# Fitting a minibinder to a Schlafen AlbA-2 domain protein

This site on a Schlafen AlbA-2 domain-containing protein from Cytophagales posed a problem of mixed chemistry. A phenylalanine and a methionine lay between acidic and basic residues, so a binder had to cover a greasy patch while accommodating both kinds of charge. All the structures, gains, losses and ties here were computed, and none was measured.

Target sequence: MLSAKKDSEYISLLIMQPEGETLDFKQNISNSEKIAKTLVAFANTSGGKIVIGVSDRKEIIGIDEHEEVFMIERASEKYCQPPVPIYFELYLHENYNYDTEMTEEKYILVVNVPKSSQKHFLLNKKGDLTSYIRIDDRSIPE

Starting binder, 69 residues: SEKEVIRELKKEMKENAKDLKKAYRQSNSEKLKETLDKKLDVLEDFDANAETMTKEEAQAKYKEFMALN

Computed backbone of the complex, before any changes:
Amino acid sequence: MLSAKKDSEYISLLIMQPEGETLDFKQNISNSEKIAKTLVAFANTSGGKIVIGVSDRKEIIGIDEHEEVFMIERASEKYCQPPVPIYFELYLHENYNYDTEMTEEKYILVVNVPKSSQKHFLLNKKGDLTSYIRIDDRSIPE
Amino acid sequence: SEKEVIRELKKEMKENAKDLKKAYRQSNSEKLKETLDKKLDVLEDFDANAETMTKEEAQAKYKEFMALN
């Protein structure tokens, strides 16, 4: 069970950065095979973070951590060969909505992918192995 | 429209999978986990082919998805 942290300064610093070699933003994870490409790419290159719960416009949308952790763990276990090591950090963002006069609580999941000493591959549904690396803000087959 | 039907079928499958994730979290049932994994396989294949899929193919995938236990 993850305990949420309140660290608005850290979250702001992450969100202010563009996507790059070590940073990717996702609103949510709906496809474990697709995100496994990025897990492999980060592990093979320089490591990185996937920040889940942030829109393309850098708006904090929030997520349910159990749903996203399930999808990420499935991505690593099912679609990465060998599985990509991951650790999670959960953050709580509170925002006062002046229109509704209510405090909105939004959770952000940070997926930490250390650089691996092993080479990782995407294992697709057909059984093919493809290596991925991170170049700029893209996860590219090698 | 055909594209609208495909989007609605995807939405319904996503909602079903979300409900199963919640049920799995509450129960830790290995059967639910296995069912969820199979449903996610179908949904991921659906998503990968959504742009080229016919309505009939999408409906067949939807039926496959909903029949999984």

Each candidate was built on, and compared with, the best design so far, which I call the template.

## The two contact helices

The first candidate combined R25L and D37A. The binder's Arg25, on helix 1, had rested against target His66, while Asp37, on helix 2, had formed salt bridges with target Arg74 and Lys78. The way I see it, the pair was a large loss for predicted binding. No reliable bound pose emerged. Lost charge pairing was a plausible cause, but neither edit could be blamed alone.

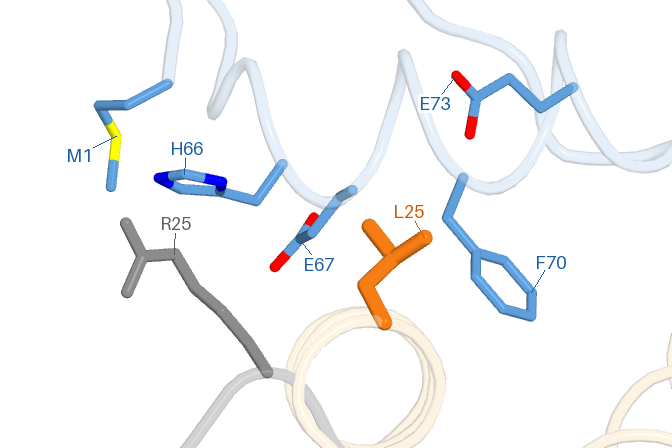
R25L, laid onto the earlier design's pose, with the old side chain gray, the new one orange and target residues including His66, Glu67 and Phe70 blue. The close-ups each come from a single predicted structure, whose polar contacts are dashed; some don't hold up in repeat predictions, and the text doesn't count them.

K21M changed a helix 1 lysine that lay against target Glu67 and Met71. Versus the template, predicted binding was much stronger. Methionine kept both neighbors and also reached target Phe70, probably because a flexible, uncharged chain suited the hydrophobic patch. K21M was carried forward.

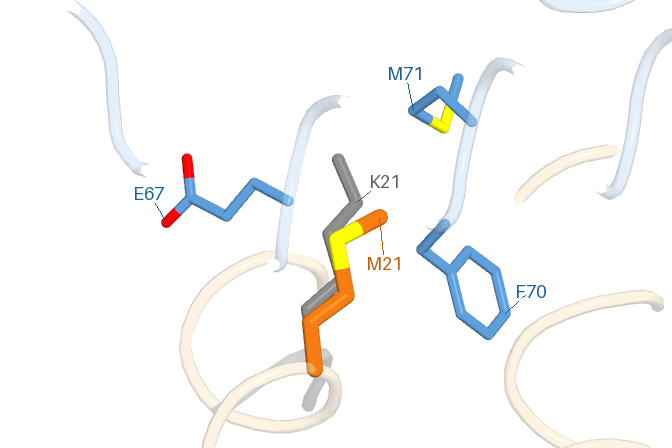
K21M with target Glu67, Phe70 and Met71.

R25K came with D41E. In this template, Arg25 contacted target Asp64 and His66, while Asp41 on helix 2 paired with target Arg74, Lys78 and Lys125 and hydrogen-bonded to Tyr79. For modelled binding, the combination was detrimental. Lys25 kept target His66 but lost Asp64, and Glu41 retained a salt bridge only to target Lys78. Both charges were conserved, so side-chain geometry seemed to matter at one position or both.

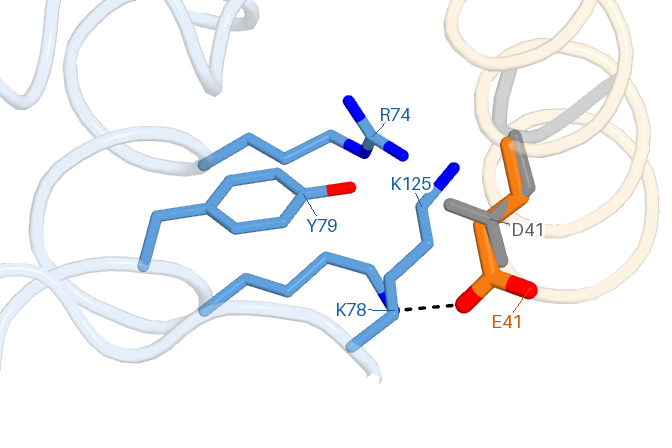
D41E with target Arg74, Lys78, Tyr79 and Lys125.

K22N and D37Q altered a helix 1 lysine with no consistent partner and the aspartate that paired with target Arg74 and Lys78. I read the prediction as a large loss. Asn22 stayed unengaged, while Gln37 touched target Phe70 and hydrogen-bonded to Arg74 without forming salt bridges. I suspected the missing negative charge, though the edits were not separated.

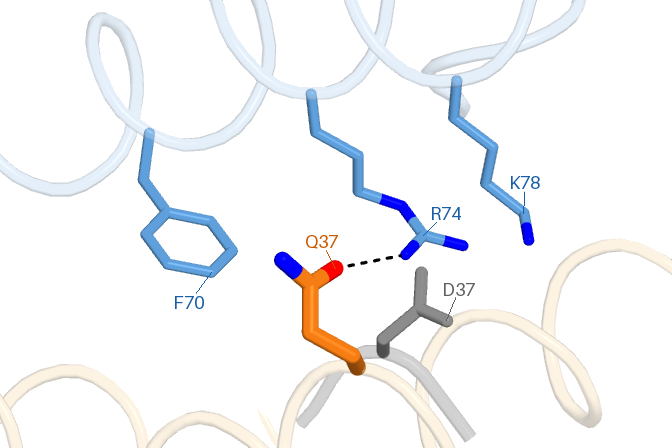
D37Q with target Phe70, Arg74 and Lys78.

K18R replaced a helix 1 lysine that leaned on target Glu67. Against the template, computed binding was about equivalent. Arginine added a salt bridge to that glutamate, but ion pairs near solvent compete with water, which may explain the lack of benefit.

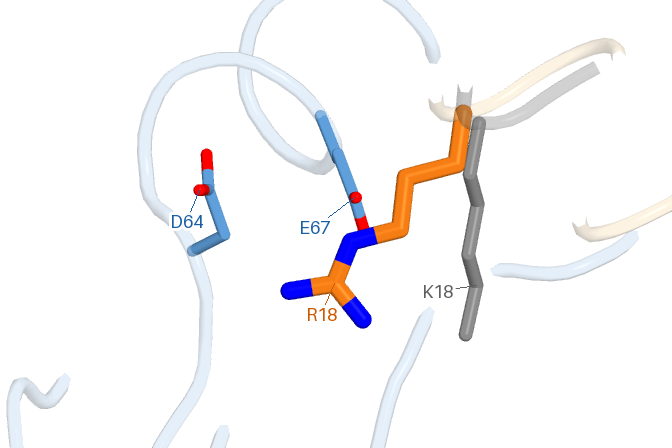
K18R with target Asp64 and Glu67.

## The hydrophobic patch and its rim

K22L and L40V changed the unengaged Lys22 and a helix 2 leucine that sat against target Phe70, Met71 and Arg74. For predicted binding, the pair was beneficial. Leu22 reached target His66, Val40 kept target Met71 and Arg74, and the binder's Arg25 gained a salt bridge to target Glu65, although some other contacts dropped away. The helices may have settled more comfortably around the smaller valine. Both edits joined K21M in the template.

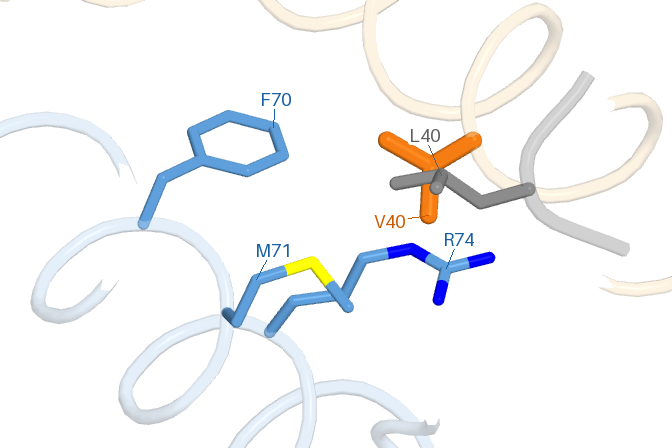
L40V with target Phe70, Met71 and Arg74.

K14R lengthened a helix 1 residue that only grazed target Glu67. To me, the computed result was a non-event. Arg14 made a salt bridge with that glutamate, apparently worth as little as the one from position 18, and the template kept its lysine.

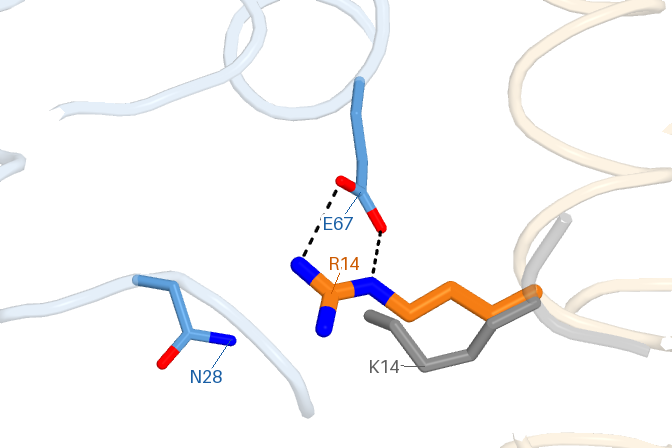
K14R with target Asn28 and Glu67.

D47N removed the charge from a helix 2 aspartate that just brushed target Ser30. Compared with the template, predicted binding was roughly level. Asn47 found no lasting partner, suggesting that this position lay outside the working interface.

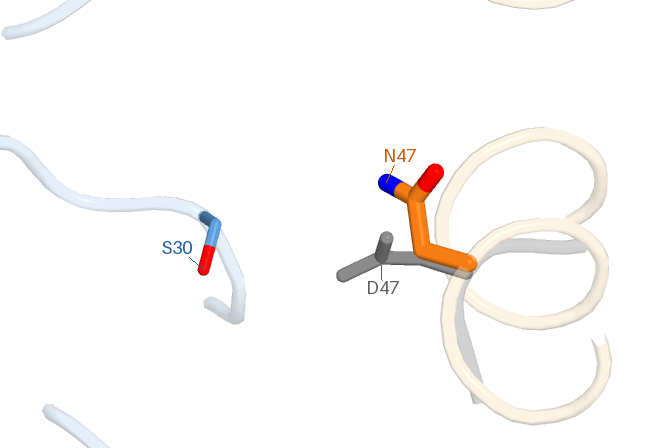
D47N with target Ser30.

R25Q replaced the arginine that now paired with target Glu65 and rested on His66. The edit was detrimental to modelled binding. Glutamine stayed against target His66 and hydrogen-bonded to it, which apparently did not make up for the lost salt bridge.

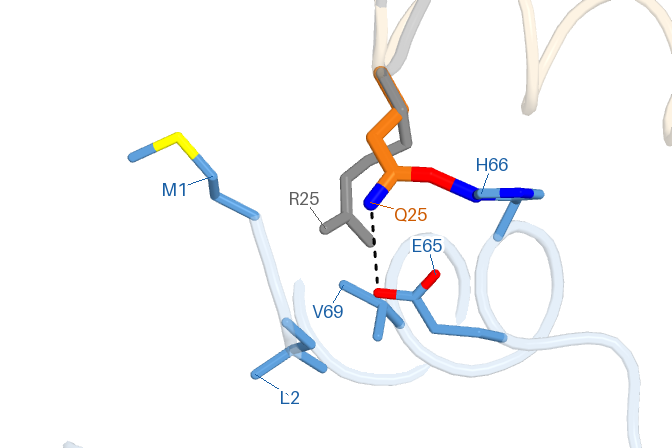
R25Q with target Glu65, His66 and Val69.

D37V and D41E changed the binder aspartates that each paired with target Arg74 and Lys78. As I read it, this was a heavy loss for predicted binding. The binder could not be placed with confidence. The result fitted a need for short acidic side chains here, without showing which edit cost more.

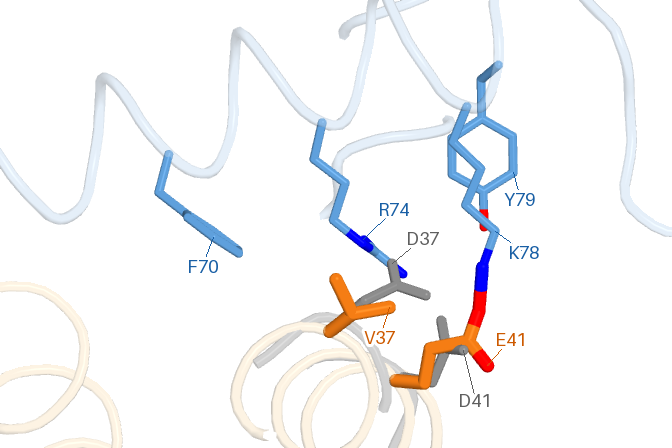
D37V and D41E with target Phe70, Arg74, Lys78 and Tyr79.

R25A and V40E replaced the arginine beside target Glu65 and His66 and the valine against target Met71 and Arg74. Versus the template, expected binding was far weaker, and there was no trustworthy pose to inspect. Alanine could not supply a salt bridge, and partly burying a glutamate may have added a desolvation cost.

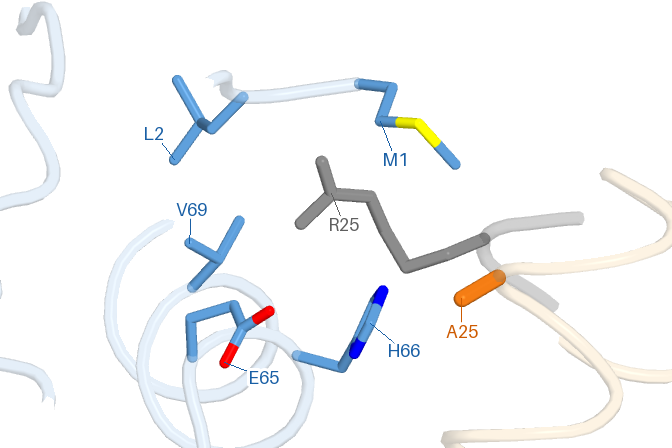
R25A with target Glu65, His66 and Val69.

## Around target Phe70 and Glu67

L36W enlarged a helix 2 leucine that lay on target Phe70. For computed binding, it was strongly detrimental. Tryptophan touched target Phe70 and Arg74, while the binder's Arg25 picked up target Phe70 and lost its bridge to Glu65. The bulky ring probably disturbed the surrounding fit.

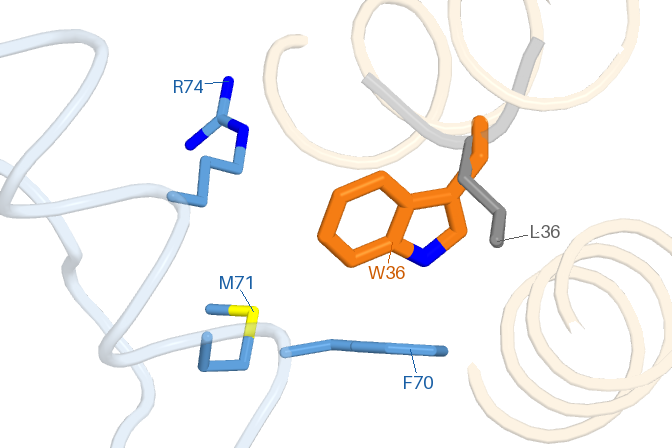
L36W with target Phe70, Met71 and Arg74.

K14R and L36I changed the lysine skimming target Glu67 and that same leucine on target Phe70. I took the prediction as a non-event. Arg14 paired with the glutamate, and Ile36 kept the phenylalanine contact. Since K14R alone had been neutral, position 36 appeared to tolerate a different shape at the same size.

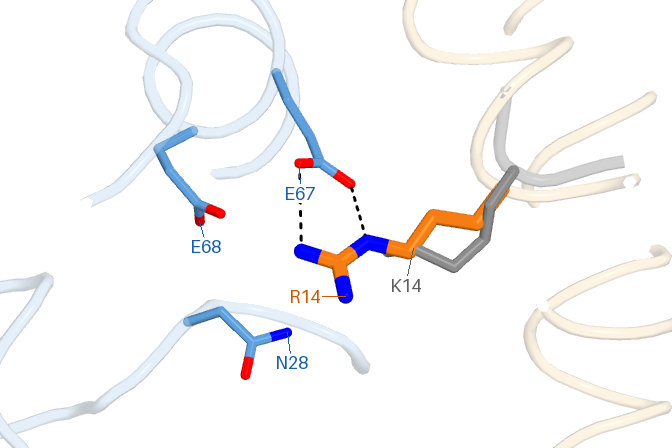
K14R with target Asn28, Glu67 and Glu68.

Next, K14R, near target Glu67, accompanied L22K, which reverted the leucine lying against target His66. Against the template, modelled binding was about equivalent. Arg14 formed its usual salt bridge, and Lys22 still reached the histidine. Leu22 therefore looked dispensable, making L40V the likelier source of the earlier gain, although it was never tried alone.

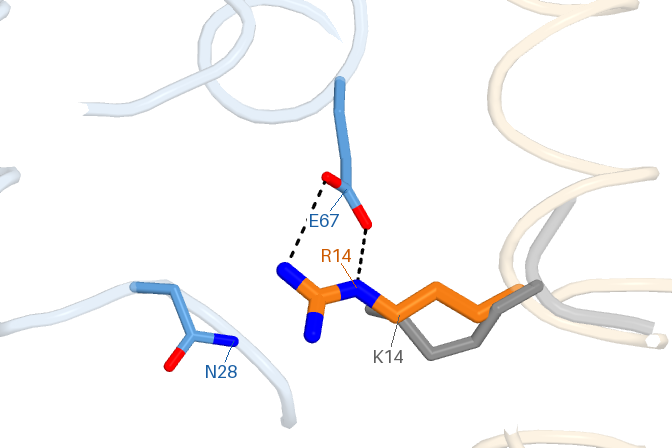
K14R with target Asn28 and Glu67.

K14H and Y24T replaced the lysine at the edge of target Glu67 and a helix 1 tyrosine resting on target Phe70. The pair was highly detrimental to predicted binding. His14 hydrogen-bonded to the glutamate, but Thr24 had no stable contact. Lost aromatic packing seemed the simplest explanation, though a cost from histidine could not be excluded.

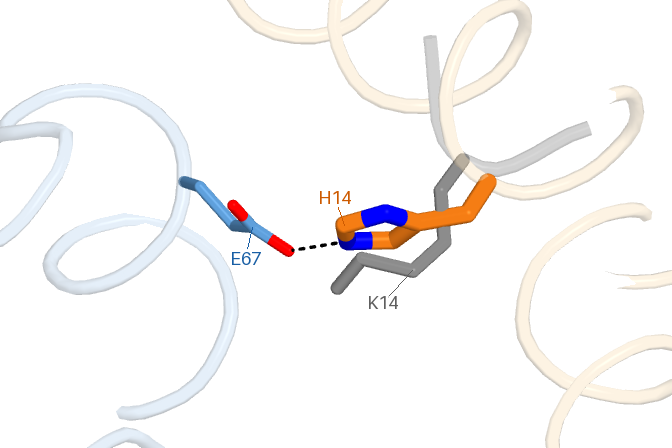
K14H with target Glu67.

A17G on helix 1 and K63D on helix 3 changed residues with no regular target contact. To my eye, this was a non-event for computed binding. Neither new residue engaged the target, which probably explained the tie, and the template stayed as it was.

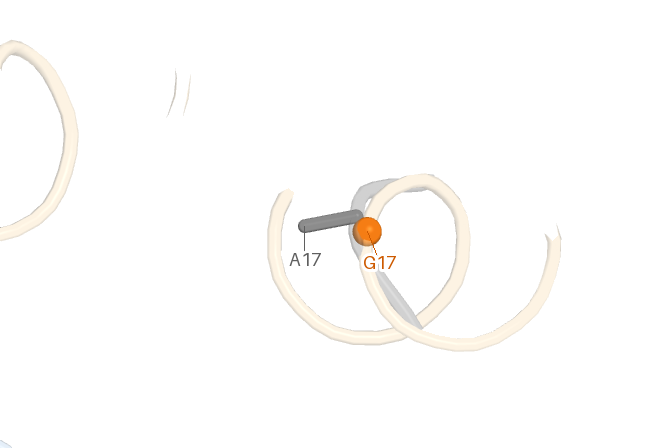
A17G, with no target residue close enough to be drawn.

## Near target Met71, Arg74 and Ser32

K18Q and V40E altered the lysine now lying against target Asp64 and the valine on target Met71 and Arg74. Relative to the template, predicted binding was much weaker, with no dependable pose. Both candidates containing V40E had ended this way, suggesting that an acid was unwelcome there despite the nearby target arginine, but each carried a second edit.

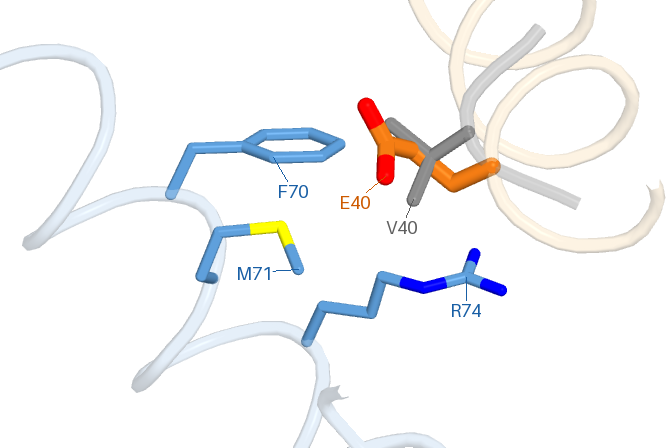
V40E with target Phe70, Met71 and Arg74.

E44D shortened a helix 2 glutamate that touched target Asn31, hydrogen-bonded to the backbone of target Ser32 and paired with target Arg74. For modelled binding, it was severely detrimental. Aspartate kept only the salt bridge, and the binder's Arg25 lost its pairing with target Glu65. The position apparently needed reach as well as charge.

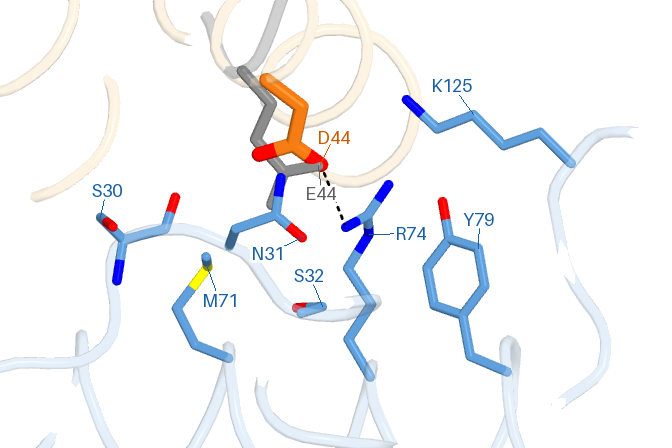
E44D with target Asn31, Ser32 and Arg74.

V40F and E44R changed the valine on target Met71 and Arg74 and the glutamate spanning target Asn31, Ser32 and Arg74. The way I see it, they were a large predicted loss. No convincing complex emerged. Crowding by phenylalanine and repulsion between the arginines were both plausible causes.

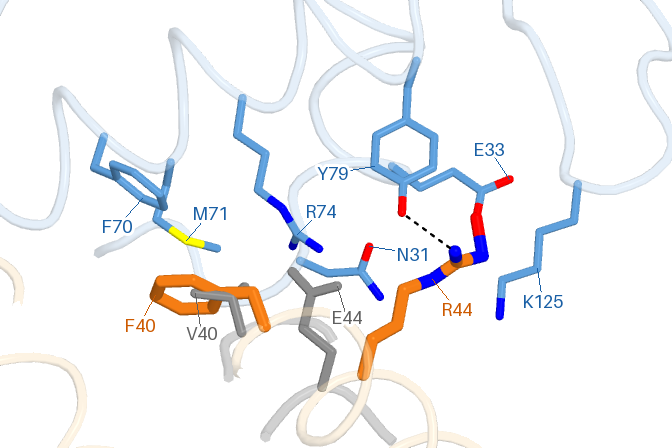
V40F and E44R with target Asn31, Phe70, Met71 and Arg74.

## The whole interface

The best design carried K21M, K22L and L40V. It was predicted to bind far better than the start, with a confidently modelled interface.

Final sequence: SEKEVIRELKKEMKENAKDLMLAYRQSNSEKLKETLDKKVDVLEDFDANAETMTKEEAQAKYKEFMALN

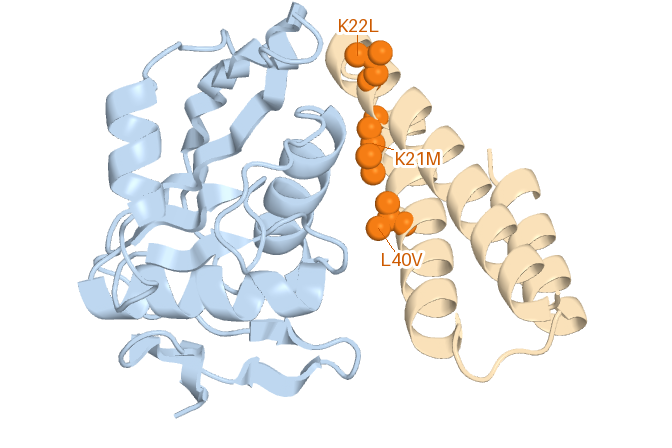
The final complex, with the target pale blue, the binder pale orange and the side chains changed by K21M, K22L and L40V as orange spheres.

The predictions favored a closely fitted hydrophobic center over target Phe70 and Met71. On the binder, that meant methionine at 21, leucine or isoleucine at 36, and probably valine at 40 and tyrosine at 24. Around it they favored well-placed charges: Arg25 toward target Glu65, Glu44 reaching both target Arg74 and the Ser32 backbone, and, judging from paired edits, Asp37 and Asp41 facing target Arg74 and Lys78.

Extra salt bridges to target Glu67 brought no clear predicted benefit. The changes to avoid were a bulky ring at binder position 36, a shorter acid at 44 and loss of the arginine at 25, along with, less certainly, an acid at 40 or a neutral residue at 37.